Side-chain edits in a minibinder against the hydrogenase maturation factor HypA

The target was the hydrogenase maturation factor HypA from Desulfurobacteriaceae.

Target sequence: MHETSIAIGFLQSLSELAEKENAKKITKVRVRIGKLSGIVIESFQFAFDTLKEEYEKLKSAELLIEELPVKYKCNDCEMEFETDSVYFPECPKCGSINLSLISGEELEVVDVEIEV

Starting binder sequence: GLADLVRAIEEVIEQTREQIRLASRPADRPPRAKFEFVLFLLIDLREIVRNAPESELEKLARLFLIIEKRFIEFVEEFKIHRILHN

Backbone model:
Amino acid sequence: MHETSIAIGFLQSLSELAEKENAKKITKVRVRIGKLSGIVIESFQFAFDTLKEEYEKLKSAELLIEELPVKYKCNDCEMEFETDSVYFPECPKCGSINLSLISGEELEVVDVEIEV
Amino acid sequence: GLADLVRAIEEVIEQTREQIRLASRPADRPPRAKFEFVLFLLIDLREIVRNAPESELEKLARLFLIIEKRFIEFVEEFKIHRILHN
């Protein structure tokens, strides 16, 4: 499932939040999206910016996206490292492939700014 | 109904593919990218509509019309672009 479906669900949730808070409008939304989330940032941004027009209180909302790197912890030597490689990562210190993912799969709302 | 909405989406998908084919020069990369985003939205929306209950028809139709409006705006922008970059 793709950026459009995610954007629709997100906009619906934000609209419900605005109504619950009796906000006049939402002005800014900050999200974190990990590189391994499967979300193409530009497509999600475009979907949000296009579809927000249907939602009365979101028409002028600014979506701010922070892309988070892929980060691992080596289970053999405890080193934490970021990588540009999304497949076959190895610990740069000891060469281990026994790794735990620390970041890279995020899809989370950090902050929502409203006008009341 | 939902079948009519799917057909309407498919028509704009085809129109969008045609604009992408017309935007074939290196100078056309910016307008081509906009059409590519519209195409991705439409393909995703079509699948959403195919799997949706009838109760969501009105909402999904409104979302489609917003995307179609955006597509039409990009077509007009591309016409101006072609004049400026002949």

Every statement about binding is a prediction drawn from a modelled interface, so structures and outcomes alike were computed rather than measured.

1. The edit F40N, in the second helix of the binder, was predicted to boost binding. The phenylalanine had only grazed target residues T4 and S43, and the asparagine did the same, so the contacts did not explain the gain. A small polar side chain may have suited this marginal position better than a large ring with little to lie against. The variant became the running best.

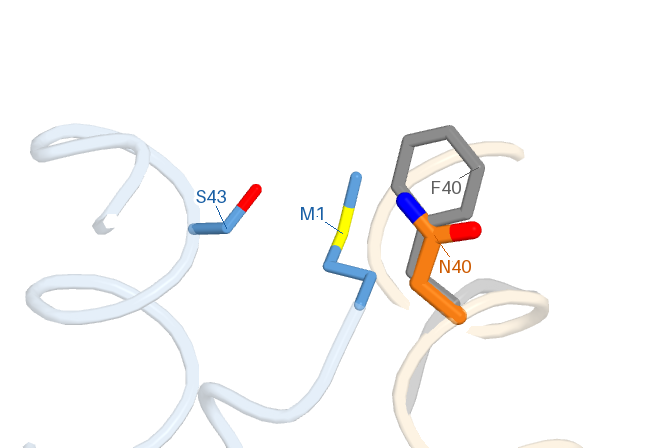
F40N is shown with target residues M1 and S43, with the old side chain in gray, the new one in orange and the target residues in blue. Only one of the repeated predictions is pictured each time, with dashes for its possible hydrogen bonds; only those that persist from model to model count as bonds in the text.

2. With L63F, in the third helix, the binder was less likely to bind, by the model. The leucine had rested against target I8, L51 and E54, and the phenylalanine kept these partners while also reaching Y55. The wider reach brought no benefit, perhaps because a rigid ring fitted this largely nonpolar patch less well than a smaller aliphatic group. L63 was retained.

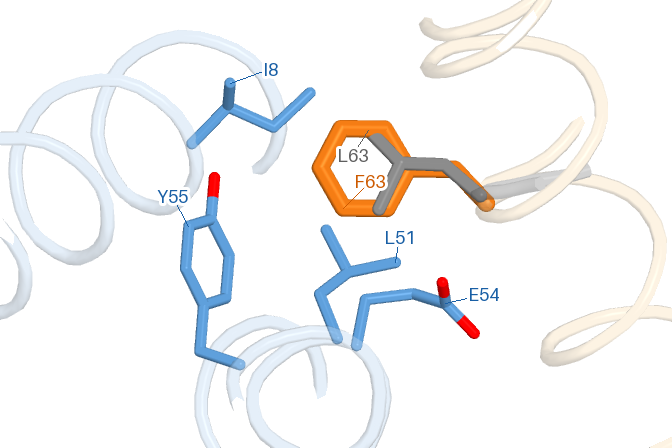
L63F is shown with target residues I8, L51, E54 and Y55.

3. L41I, in the second helix, was predicted to be deleterious and was set aside. Leucine had touched target T4, F46, A47 and T50, whereas isoleucine met only F46 and A47. The lost contacts need not have been the cause: isoleucine branches next to the backbone, and bulk at that point may have sat awkwardly between the binder and target helices.

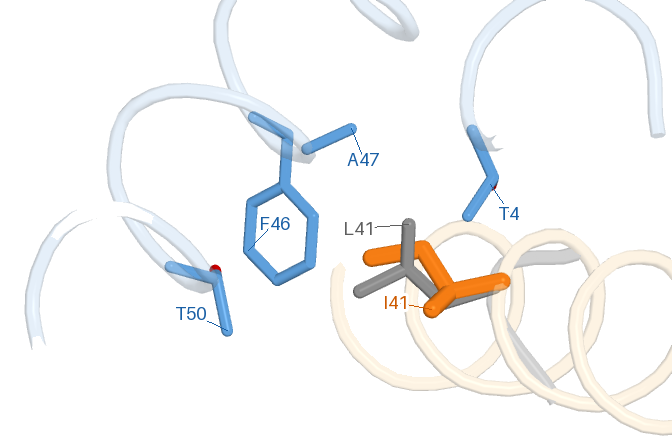
L41I appears beside target residues T4, F46, A47 and T50.

4. The model rated I66L, in the third helix, as beneficial. The side chain stayed against target E53 and E54 but exchanged T50 for the more hydrophobic L51. Elsewhere, binder K59 gained packing and a hydrogen bond with target Y55, binder R70 reached target T50, and binder L41 lost target T4. The gain may therefore have reflected a broader settling of the interface. I66L was carried forward.

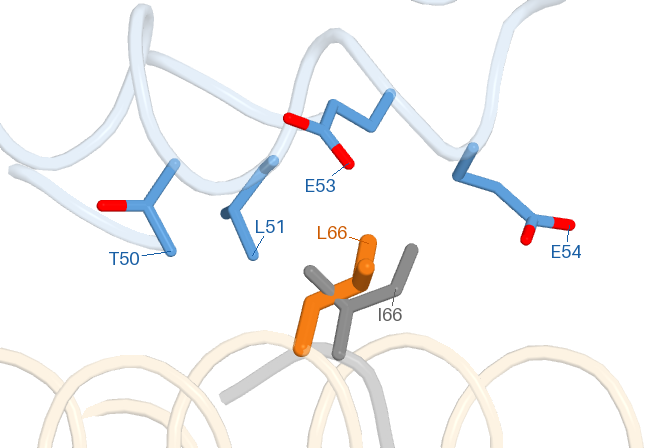
I66L is shown with target residues T50, L51, E53 and E54.

5. R70V, a turn further along the third helix, was predicted to diminish binding. The long arginine had lain across target F46 and T50, while valine reached only F46. Binder L41 regained its contact with target T4, but this evidently did not compensate. Position 70 appeared to need a longer side chain, and arginine was kept.

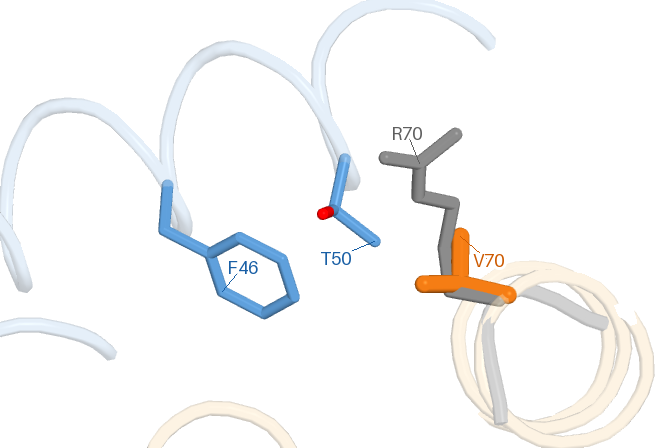
R70V is drawn with target residues F46 and T50.

6. L66Y left the binder far less likely to bind, by the model. Leucine had fitted against target L51, E53 and E54, but the tyrosine variant could not be placed reliably on the target, so its contacts were unknown. The large phenolic ring plausibly exceeded the room available. The running best kept L66.

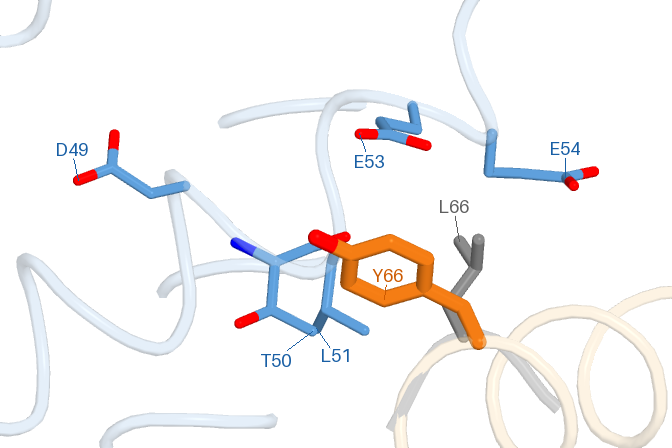
L66Y is overlaid on the earlier design's pose, with target residues D49, T50, L51, E53 and E54.

7. R62L, also in the third helix, was predicted to be strongly deleterious and was discarded. Arginine had both packed against target E54 and formed a salt bridge with it. No dependable arrangement of the complex emerged with leucine. Since leucine is shorter and uncharged, loss of the charge pairing was a likely cause.

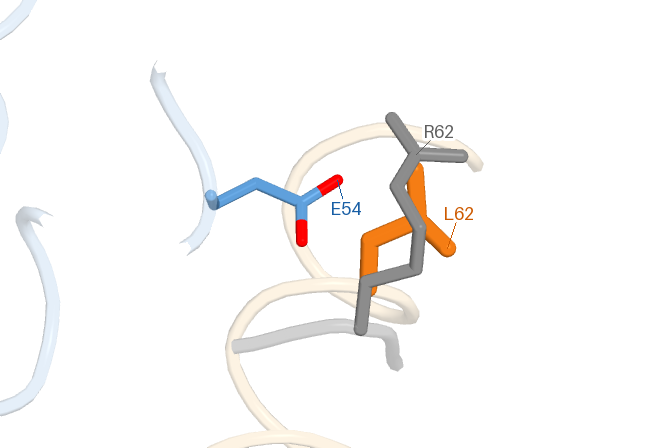
R62L is shown with target residue E54.

8. In the second helix, D44L was predicted to diminish binding sharply. Aspartate had sat against target T4 and hydrogen-bonded to both its side chain and its backbone, although it lay near the like charge of target E3. The leucine variant yielded no trustworthy binding geometry. The hydrogen bonds, which a leucine side chain cannot make, seemingly outweighed any repulsion, and D44 stayed.

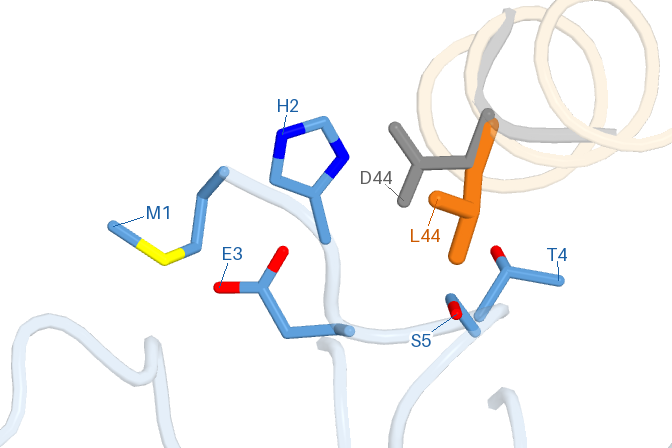
D44L is overlaid on the earlier design's pose, with target residues M1, H2, E3, T4 and S5.

9. The variant F37D+L41F, with both edits in the second helix, was less likely to bind, by the model. F37 had covered target E42, S43 and F46, whereas aspartate touched only F46. At position 41, phenylalanine added target T4 and L51 to F46, A47 and T50. Binder I67 gained target F46, while binder K59 lost its hold on target Q12 and Y55. An acid near target E42 or crowding by the new ring could have been responsible, but the edits were not tested separately. Neither was kept.

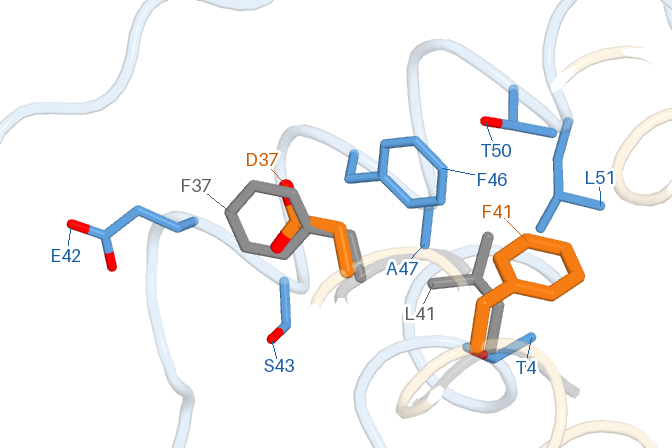
F37D+L41F is shown with target residues T4, E42, S43, F46, A47, T50 and L51.

10. K59F, in the third helix, was predicted to be beneficial. Lysine had hydrogen-bonded to target Q12 and Y55 and leaned on Y55. Phenylalanine gave up these interactions and lay against target I8 and E54 instead. Covering the nonpolar I8 may have been worth more than hydrogen bonds from a flexible side chain competing with water. The edit joined the running best.

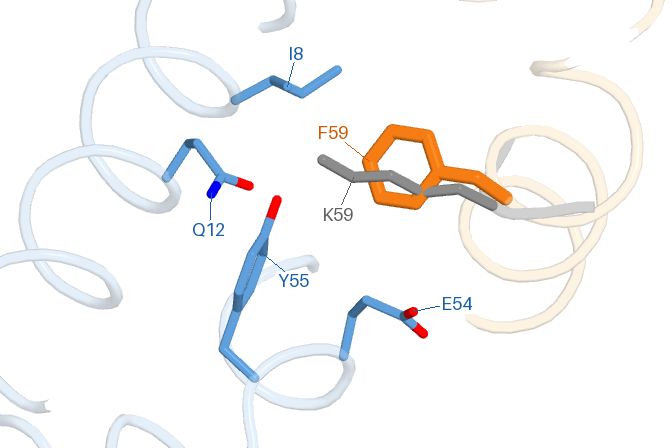
K59F appears with target residues I8, Q12, E54 and Y55.

11. Together, F37L+L41A were predicted to boost binding, and both edits were carried forward. Leucine at position 37 preserved the contacts with target E42, S43 and F46. Alanine at position 41 retained target F46 but no longer reached A47 or T50. Smaller side chains may have let the second helix settle more comfortably around target F46, although neither edit could be credited alone.

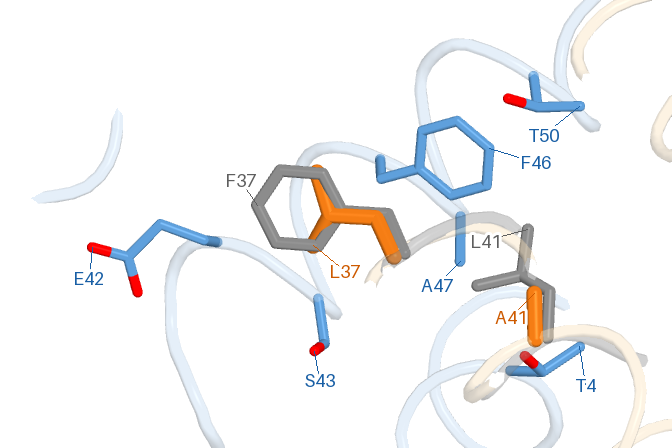
F37L+L41A is shown with target residues T4, E42, S43, F46, A47 and T50.

12. D4E, in the first helix of the binder, was predicted to be neutral. Neither aspartate nor glutamate made a lasting contact with the target, and the charge was conserved, so the interface had little reason to respond. The running best was unchanged.

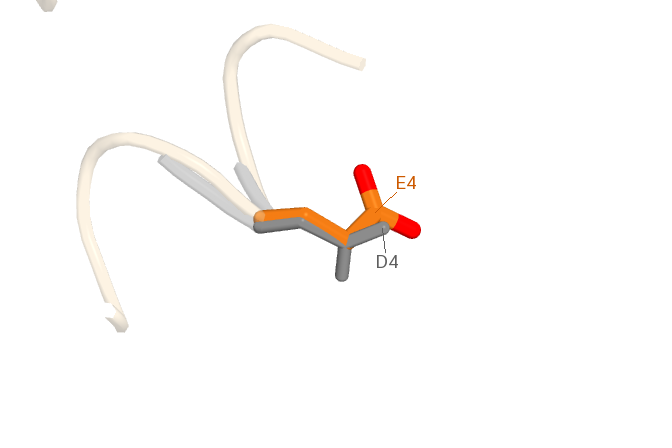
D4E is shown with no target residue near enough to draw.

13. By the model, D44F diminished binding. In the running best, aspartate lay against target H2 and T4 and hydrogen-bonded to the backbone of E3 and T4 and to the T4 side chain. Phenylalanine kept only the packing with H2. A new hydrogen bond from the backbone of binder A41 to target T4 did not appear to make up the loss. As with D44L, the result pointed to a need for polar bonding here, and the edit was dropped.

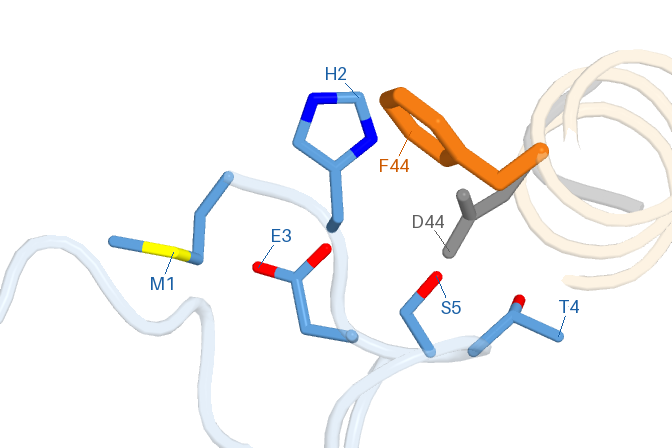
D44F is drawn with target residues M1, H2, E3, T4 and S5.

14. R82K, toward the end of the third helix, left predicted binding about the same. Neither residue engaged the target consistently, and both carry a positive charge. The edit was not adopted.

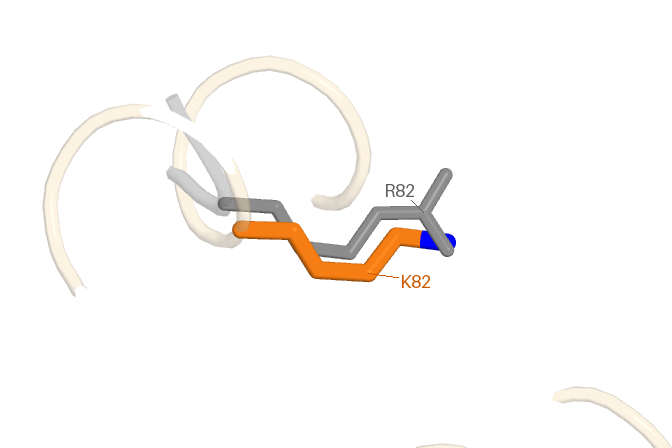
R82K is shown without target residues, none being close enough to draw.

15. With I67L, in the third helix, the binder was about as likely to bind as before, by the model. Leucine maintained the contact with target L51 and added T50, while binder L37 lost target S43. Either aliphatic side chain seemed adequate for covering L51, and I67 remained.

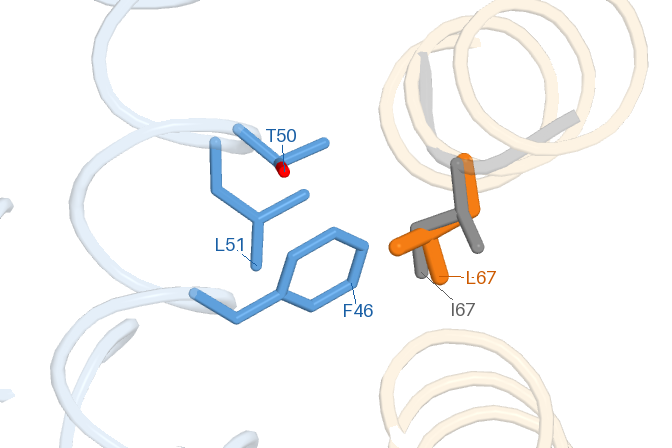
I67L appears beside target residues F46, T50 and L51.

16. The predicted effect of L63I was neutral. Isoleucine held on to target L51 and E54 but no longer touched I8, a loss that may have been tolerable because binder F59 also covered that residue. Taken with L63F, this suggested that aliphatic character and moderate size mattered more here than exact shape. The running best kept leucine.

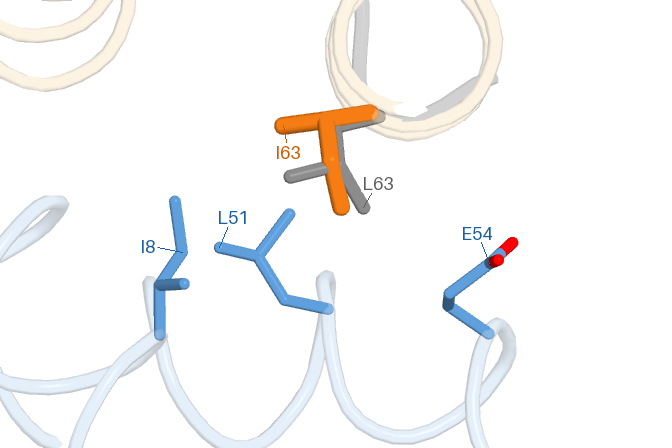
L63I is shown with target residues I8, L51 and E54.

17. R70K made no appreciable difference to predicted binding and was not carried forward. Lysine spanned target F46 and T50 just as arginine had. The contrast with valine suggested that a long, flexible, basic side chain sufficed, with no particular need for the guanidinium group.

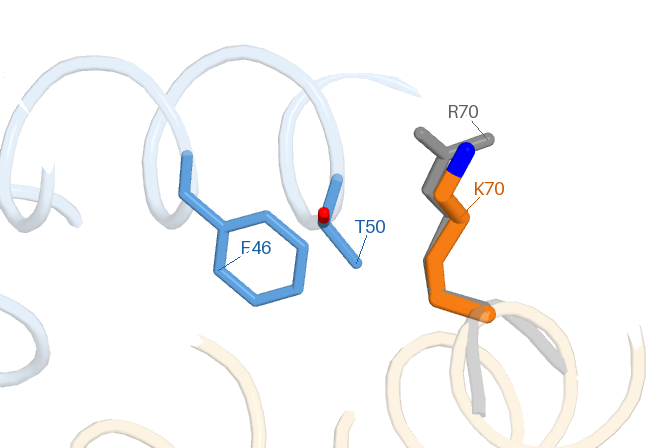
R70K is drawn with target residues F46 and T50.

The best design overall was variant 11, which carried F37L+F40N+L41A+K59F+I66L. By the model it was far more likely to bind than the starting design, and its interface was predicted with confidence.

Final binder sequence: GLADLVRAIEEVIEQTREQIRLASRPADRPPRAKFELVLNALIDLREIVRNAPESELEFLARLFLLIEKRFIEFVEEFKIHRILHN

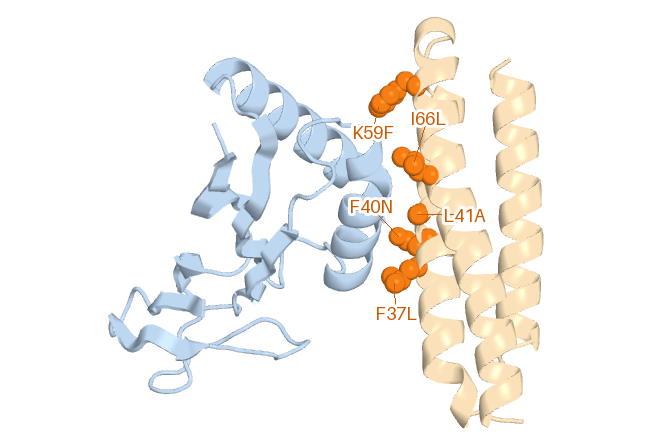
The whole final complex is shown with the target in pale blue, the binder in pale orange and the side chains that differ from the start as orange spheres.

Overall, the predictions favored a binder that met HypA with its second and third helices, combining polar anchors with closely fitted nonpolar packing. The anchors were binder D44, hydrogen-bonded to target E3 and T4, and binder R62, paired with target E54. Every hydrophobic replacement tried at these positions was predicted to be deleterious. At binder position 40, asparagine was preferred to phenylalanine, and in the final model it hydrogen-bonded to target S43.

Around target F46, the predictions favored binder L37 and A41 as a pair, alongside the unedited V38 and F74, with arginine or lysine at position 70 extending to target T50. Over the target surface formed by I8, L51 and E54, they favored phenylalanine at binder position 59, leucine at 66, and either leucine or isoleucine at 63 and 67. They argued against phenylalanine at 63, tyrosine at 66, isoleucine at 41, valine at 70 and the combination F37D+L41F. Touching more of the target did not reliably improve a design, and the fit of each side chain to its own site appeared to matter more.